The target is a SufE family protein from the Alteromonas/Salinimonas group: MSEALLPIARQVKAAGSWDELTRQLMLAAKTLPAMPAQLKVEANQVRGCQSKVWLAYNPVLSPAFQGYSEAKIIRGVLTVLLEKANDLSGSQRPAYDYTGYLTRLGISRNISQSRADGVAQIIRRLHELAC

The starting binder was a nanobody (VHH) of 123 residues: QVQLQESGGGLVQPGGSLRLSCAASGDFFSIEAVGWYRQAPGHQRELVAVKIGEDYTGYTESVKGRFTISRDNARKMVYLQMNSLKPEDTAVYYCNAGKRAGDFYGLSPDGYWGQGTQVTVSS

Co-folded model of the target and the binder:
């Protein structure tokens, strides 16, 4: 059982249709803890996203990453990404293949190009913060 | 502009509990983040818990689930409830208050510090 998916990823993977996948991403978005306004500052903002996205990282805290997105579908994808990122060890985080992870979960084919561009920027930032 | 004073430390057996208090004077309402650090002999001071705004709390993995930080703005108090204490928790605990949380996802070392309170966990 060493291959068990994390809880939110398991729900997303189990989706049998585009509509069900979208519903699971929206449900995931609702589970993301609110990010305090004091952390939603320019220094934490992910560049290149059409909607505002913030990421903050402190490797000594648990969870080490927190983030938020104003756009609900992006927030759902972010929640899936942060579930994985926070499960990884600090040494694993700088090079983890988040893009492949989203593809394996079936997310990549379900989002528009502009959303895909934003997700790519979020992934770049996850790697940058972890280095 | 803000002065902090800790209390509530002491000697406790493993598995016991303590509640640390941090009384603030001055302009506490301008403080965006509060937290607790600890320093054991021969070690660097390390972050233990942080509270940012009203809704966010963060903990190091070693204390998560056992310690709870809280803040009472009306009374100008910060608390650390410590349950299931272990010998490894033995340290001087320092209250910290930071005017700005946003640059660090945690407390700034340049914030306001208390004098510390000793917690000793031993049989």
């Amino acid at each position: 059982m060493s291959e068990a998916l994390l809880p939110i990823a398991r729900q997303v993977k189990a989706a049998g249709s585009w509509d069900e996948l979208t519903r699971q991403l929206m449900l995931a978005a609702k589970t993301l803890p609110a990010m305090p306004a004091q952390l939603k500052v320019e220094a934490n903002q992910v560049r290149g996203c059409q909607s505002k996205v913030w990421l903050a990282y402190n490797p000594v805290l648990s969870p080490a990453f927190q983030g938020y997105s104003e756009a609900k579908i992006i927030r759902g994808v972010l929640t899936v990404l942060l579930e994985k990122a926070n499960d990884l060890s600090g040494s694993q985080r700088p090079a983890y293949d988040y893009t492949g992870y989203l593809t394996r979960l079936g997310i990549s084919r379900n989002i528009s190009q502009s959303r895909a561009d934003g997700v790519a920027q979020i992934i770049r930032r996850l790697h940058e913060l972890a280095c | 502009q803000v002065q902090l004073q800790e209390s509530g430390g002491g000697l406790v057996q493993p598995g016991g509990s303590l509640r640390l208090s941090c009384a603030a004077s001055g302009d506490f309402f301008s403080i965006e983040a509060v937290g607790w650090y600890r320093q054991a002999p021969g070690h660097q001071r390390e972050l233990v818990a942080v509270k940012i705004g009203e809704d966010y709390t963060g903990y190091t993995e070693s204390v998560k689930g056992r310690f709870t930080i809280s803040r009472d703005n009306a009374r100008k108090m910060v608390y650390l409830q410590m349950n299931s204490l272990k010998p490894e928790d033995t340290a001087v605990y320092y209250c910290n208050a930071g005017k700005r949380a946003g640059d660090f996802y945690g407390l700034s070392p340049d914030g306001y510090w208390g004098q510390g309170t000793q917690v000793t966990v031993s049989s």

Residues are numbered sequentially along each chain, not by an antibody scheme. All structures and binding effects described here were computed, and none was measured.

The site on the target comprised Q38 and L39 in a helix, A56, Y57 and Q66 in strands, and the loop residues A34, P36, N58 and V60 to P63. The nanobody met it with all three CDR loops and part of its framework. In each trial, a script made one mutation in the current lead, the best design up to that point.

## Trial 1: position 58

G58->L, in CDR2, was predicted to impair binding. The glycine had only grazed target L61, and although leucine offered more nonpolar surface, the variant could not be docked reliably. The contacts therefore gave no explanation, and the starting design remained the current lead.

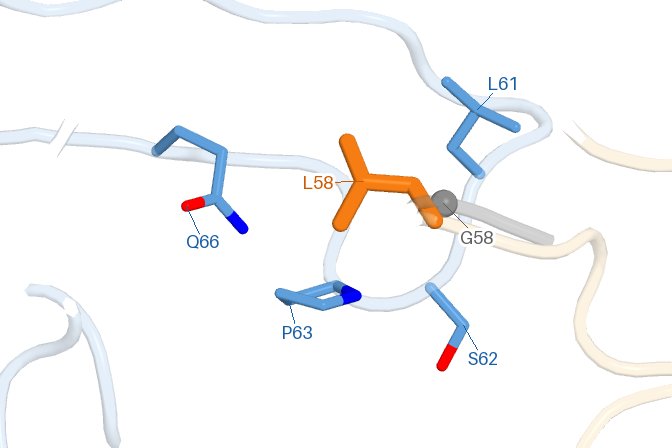
G58->L beside target L61, S62, P63 and Q66, with the old side chain in gray, the new one in orange and target residues in blue. These views use one predicted model apiece and draw its polar contacts as dashes; the text counts only contacts that most of the models share.

## Trial 2: position 106

With G106->T, in CDR3, predicted affinity increased. The glycine had made no consistent contact, whereas threonine lightly touched target N58. So little contact is a thin explanation; the branched side chain may also have steadied the loop next to binder Y105, which lay against the target. This variant became the current lead.

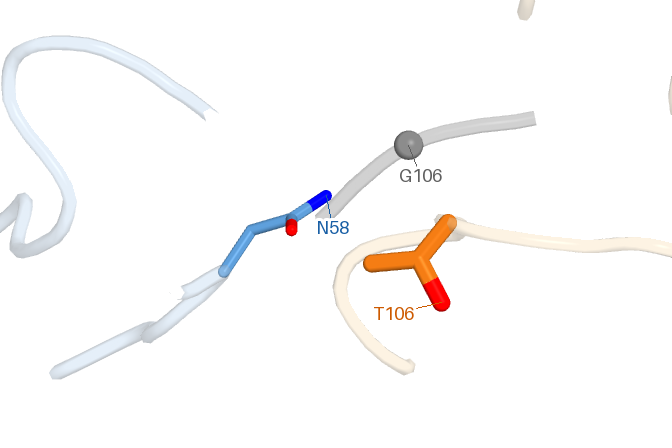
G106->T with target N58.

## Trial 3: position 53

G53->H was predicted to destabilize the complex severely and was discarded. This CDR2 glycine had just brushed target Q38, and with histidine no dependable binding arrangement emerged. Glycine can adopt backbone angles that other residues resist, so the loop may have needed that freedom.

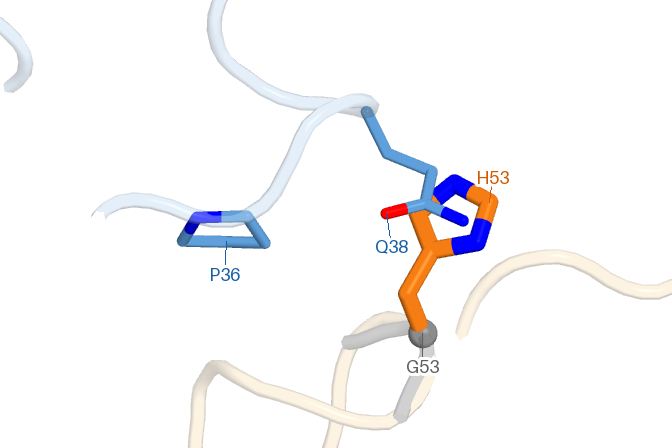
G53->H overlaid on the earlier design's pose, near target P36 and Q38.

## Trial 4: position 53

Predicted affinity fell sharply with G53->A. Alanine adds only a methyl group, yet the light touch on target Q38 again gave way to an uncertain placement. This suggested that losing glycine mattered more than the bulk of its replacement, and G53 stayed.

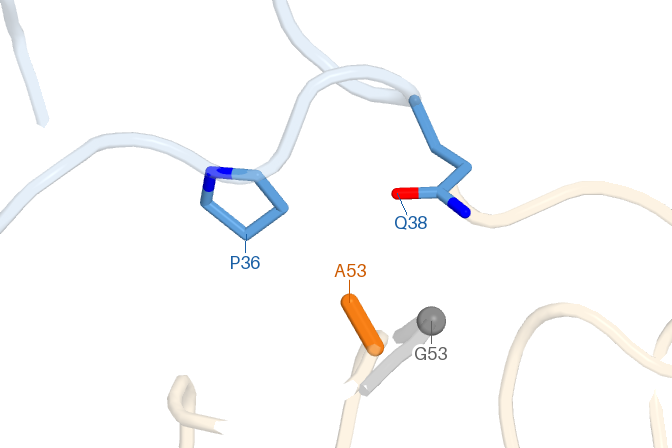
G53->A near target P36 and Q38.

## Trial 5: position 52

I52->R, in CDR2, was predicted to impair binding greatly and was rejected. Isoleucine had rested against target P36, Q38 and L39, while the arginine variant found no convincing position. A long, charged side chain was plausibly a poor substitute for a compact hydrocarbon on this largely nonpolar patch.

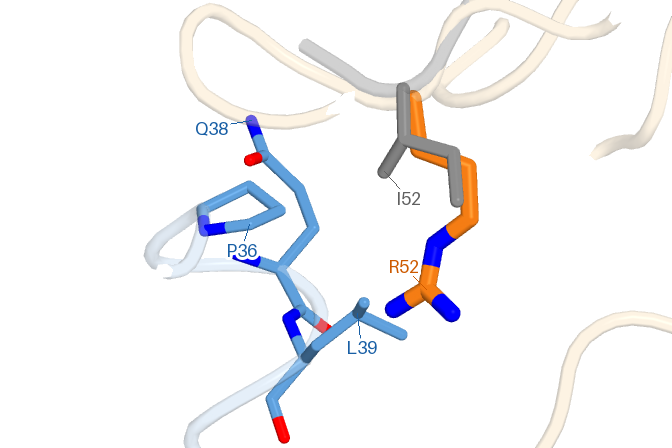
I52->R overlaid on the earlier design's pose, with target P36, Q38 and L39.

## Trial 6: position 101

A101->Y, in CDR3, brought a large decrease in predicted affinity. Alanine had sat against target Q38, and with tyrosine the modelled complex became unreliable. Where a methyl group already reaches the target, there may be no room for a ring. The current lead kept A101.

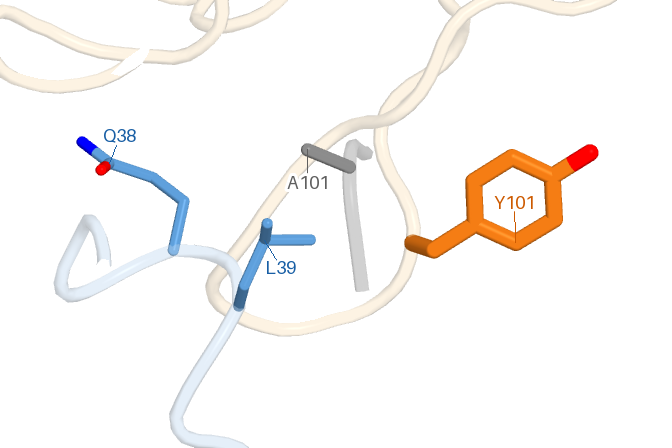
A101->Y overlaid on the earlier design's pose, with target Q38 and L39.

## Trial 7: position 56

Y56->Q was predicted to destabilize the complex strongly and was dropped. The CDR2 tyrosine had lain against target P36 and Q66; no trustworthy contacts could be assigned to its replacement. Glutamine can form hydrogen bonds, but it lacks the broad aromatic face that often pairs well with proline.

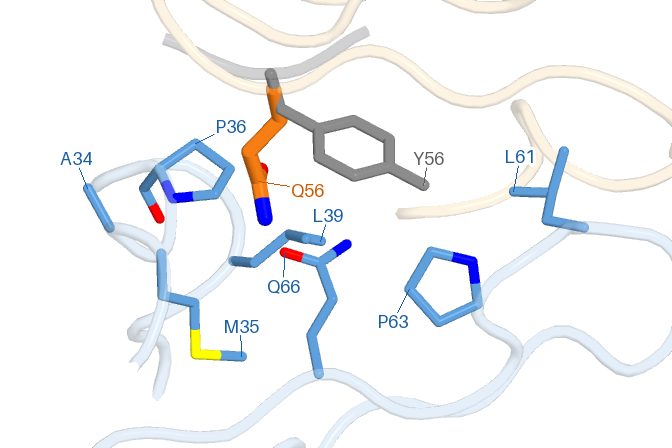
Y56->Q overlaid on the earlier design's pose, with target residues including P36, L39 and Q66.

## Trial 8: position 52

For I52->Y, the prediction was much weaker binding, so I52 stayed. The isoleucine's fit against target P36, Q38 and L39 was replaced by a poorly defined complex. Tyrosine has ample nonpolar surface, but its large, flat ring may have been the wrong shape.

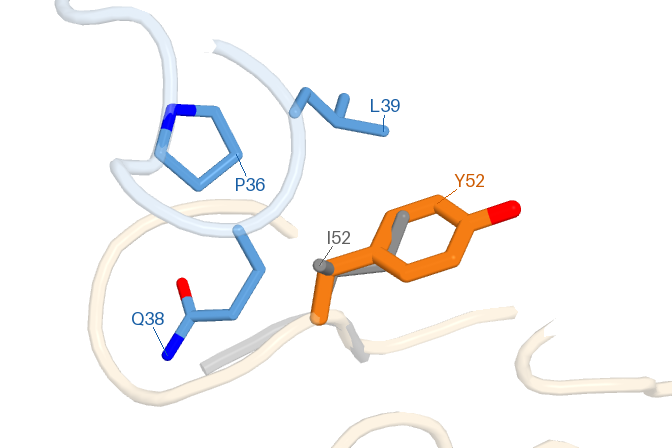
I52->Y overlaid on the earlier design's pose, with target P36, Q38 and L39.

## Trial 9: position 52

Predicted affinity dropped steeply with I52->L, which was also set aside. Leucine matches isoleucine in size and chemistry but branches one carbon farther from the backbone, and this variant had no reliable placement either. Taken together, the substitutions suggested that target P36, Q38 and L39 suited isoleucine's particular shape.

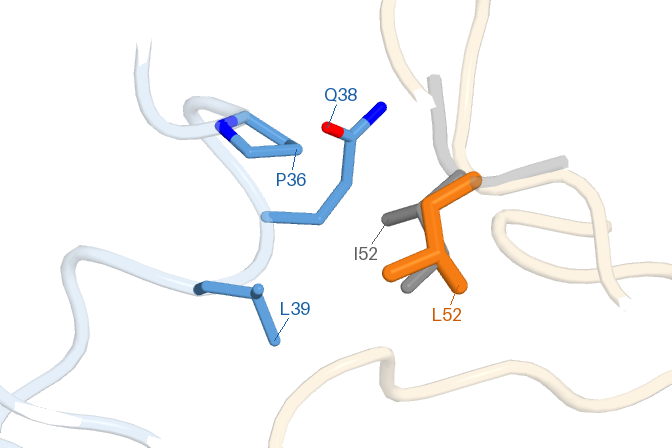
I52->L with target P36, Q38 and L39.

## Trial 10: position 32

E32->Y, in CDR1, was predicted to impair binding severely and was not kept. Glutamate had leaned on target Q38, whereas the tyrosine variant's position was uncertain. The mutation both removed a charge and added a rigid ring, and this trial could not separate those effects.

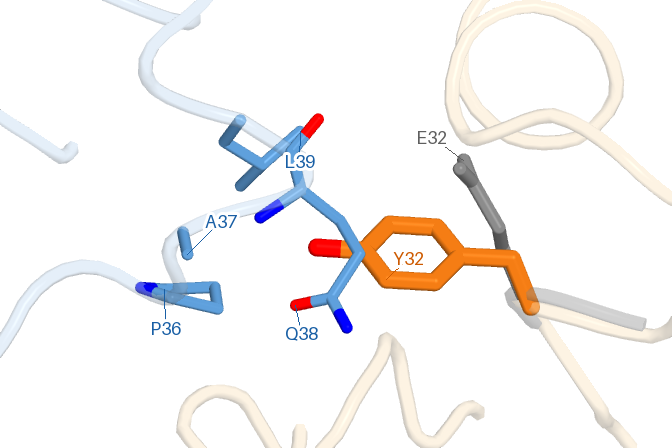
E32->Y overlaid on the earlier design's pose, with target P36, A37, Q38 and L39.

## Trial 11: position 56

A large loss of predicted affinity followed Y56->T, leaving the current lead unchanged. The variant could not be placed with confidence. Threonine retains a hydroxyl but is probably too short to span target P36 and Q66 as tyrosine had, which again pointed to the ring.

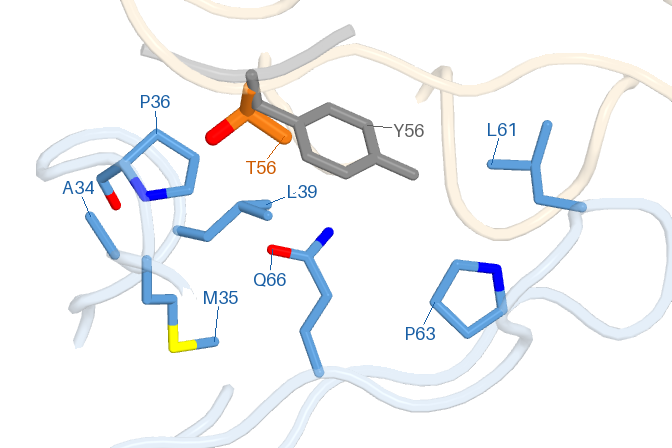
Y56->T overlaid on the earlier design's pose, with target residues including P36, L39 and Q66.

## Trial 12: position 57

T57->S, in CDR2, was predicted to stabilize the complex. Neither residue made a lasting contact with the target, but binder T60, in the framework, now rested against target V60. Removing a methyl group may have let this stretch of backbone settle differently, an indirect effect. The variant, carrying G106->T and T57->S, became the current lead.

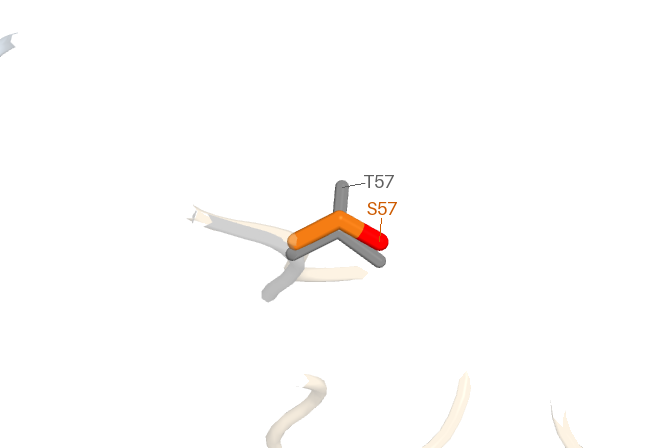
T57->S, with no target residue close enough to be drawn.

## Trial 13: position 101

With A101->L, predicted affinity decreased greatly, and alanine was retained. In the current lead, A101 touched both target Q38 and L39; leucine kept Q38 but lost L39. As with tyrosine, the extra bulk may have prevented a close approach to the helix.

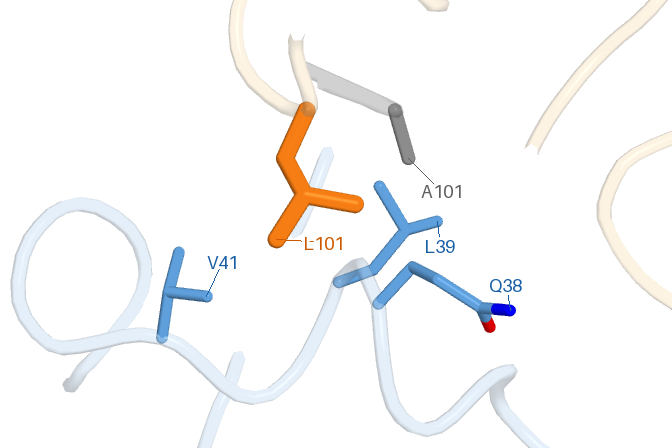
A101->L with target Q38, L39 and V41.

## Trial 14: position 53

G53->T was predicted to impair binding heavily and was discarded. Threonine skimmed target P36 as well as Q38, which glycine had already grazed. These faint contacts did not explain the loss, though a cost to the loop's backbone remained plausible.

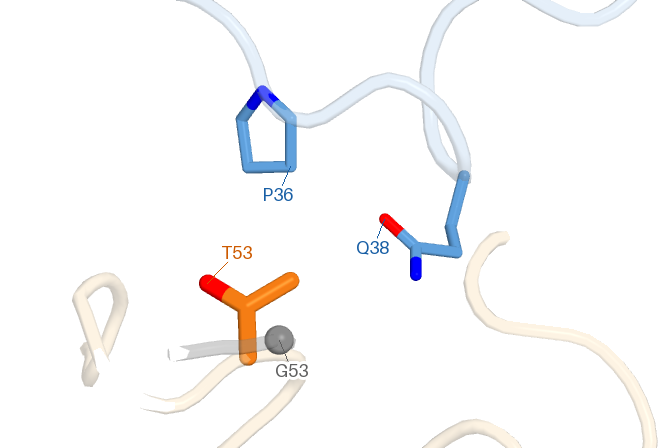
G53->T with target P36 and Q38.

## Trial 15: position 53

Predicted affinity decreased with G53->K, though less drastically than with the other replacements here. Lysine pressed against target Q38, which glycine had scarcely reached, and that may have repaid part of the cost. Since small and large side chains had all fared worse, a backbone preference for glycine was the simplest inference. G53 stayed.

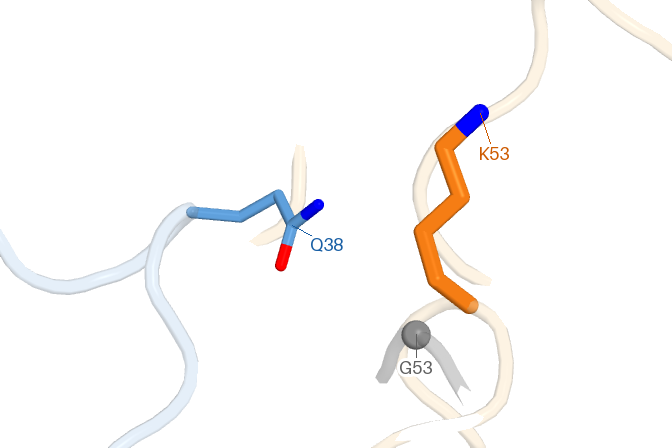
G53->K with target Q38.

## Trial 16: position 59

Y59->V, in CDR2, was predicted to destabilize the complex substantially and was rejected. Binder Y59 had formed a main-chain hydrogen bond with the main chain of target S62, and the valine variant lacked a dependable pose. Valine has the same backbone groups, so the tyrosine side chain may have helped hold them in position.

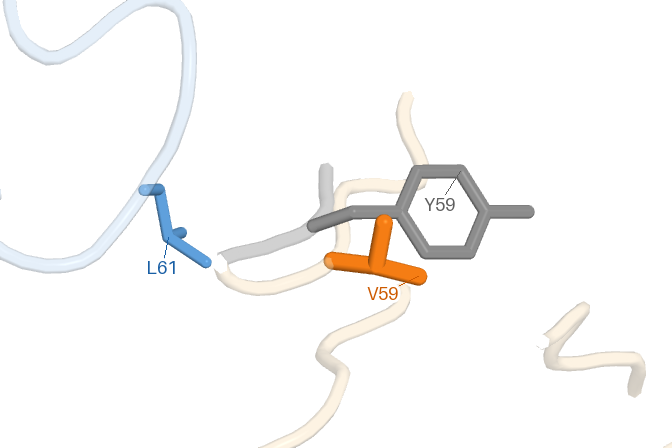
Y59->V near target L61.

## Trial 17: position 58

G58->L, now made alongside S57 and T106, was predicted to improve binding greatly. Where glycine had only brushed target L61, leucine nestled against L61, P63 and Q66, probably burying nonpolar surface. Binder Y56 lost a hydrogen bond to target Q66 but gained contact with L39, and binder Y105 gained packing against Q66. This variant became the current lead.

The same mutation had lowered predicted affinity in trial 1. The neighboring S57 might have helped accommodate it, but T106 had also been added since, and no trial separated their roles.

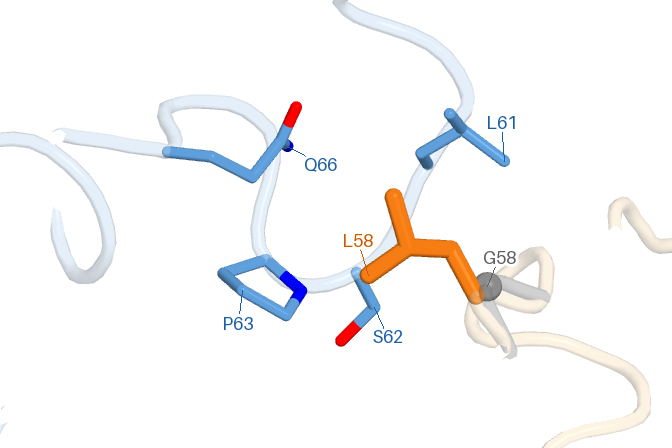
G58->L with target L61, S62, P63 and Q66.

## Trial 18: position 56

Y56->R caused a steep decrease in predicted affinity and was not adopted. Tyrosine had by now covered target P36, L39 and Q66, and with arginine no credible arrangement was found. Like glutamine and threonine, arginine probably could not replace an aromatic ring on this surface.

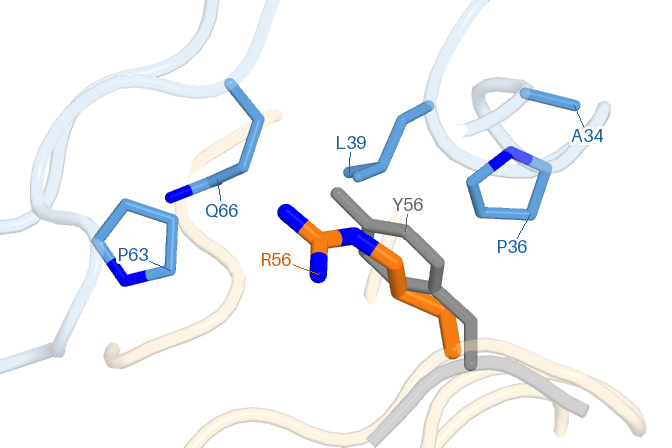
Y56->R overlaid on the earlier design's pose, with target A34, P36, L39, P63 and Q66.

## The final design

The best design came from trial 17 and combined T57->S, G58->L and G106->T. It was predicted to bind far better than the start, with a confidently modelled interface.

Its sequence was: QVQLQESGGGLVQPGGSLRLSCAASGDFFSIEAVGWYRQAPGHQRELVAVKIGEDYSLYTESVKGRFTISRDNARKMVYLQMNSLKPEDTAVYYCNAGKRAGDFYTLSPDGYWGQGTQVTVSS

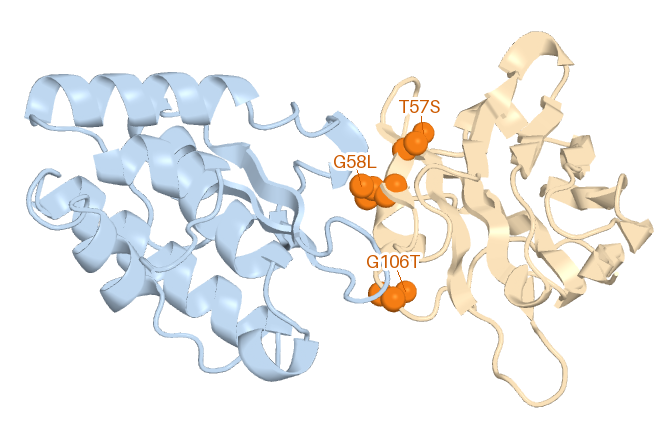
The whole final complex, with the target in pale blue, the binder in pale orange and the side chains that differ from the start as orange spheres.

## What the target wants

Around target P36, Q38 and L39, the predictions favor a precise fit: isoleucine at binder position 52, aromatic tyrosine at 56, small alanine at 101, glycine at 53 and glutamate at 32. Against target L61, P63 and Q66, they favor nonpolar leucine at binder position 58, though this was seen only with S57 and T106 present. They also favor keeping binder Y59, whose backbone bonded to target S62.

Other contacts in the final model were never tested by mutation. Binder L47, V50 and T60 covered the target's V60 and L61 patch, while binder E61 and K64 formed hydrogen bonds with target S62. In CDR3, the F104 backbone bonded to target N58, and Y105 lay across target L39, A56, Y57 and N58 and bonded to Q66.

The predictions argue against added bulk at binder position 101, any side chain at 53, a ring at 32, and giving up the tyrosines at 56 or 59. At 52, they disfavor even a swap as mild as leucine.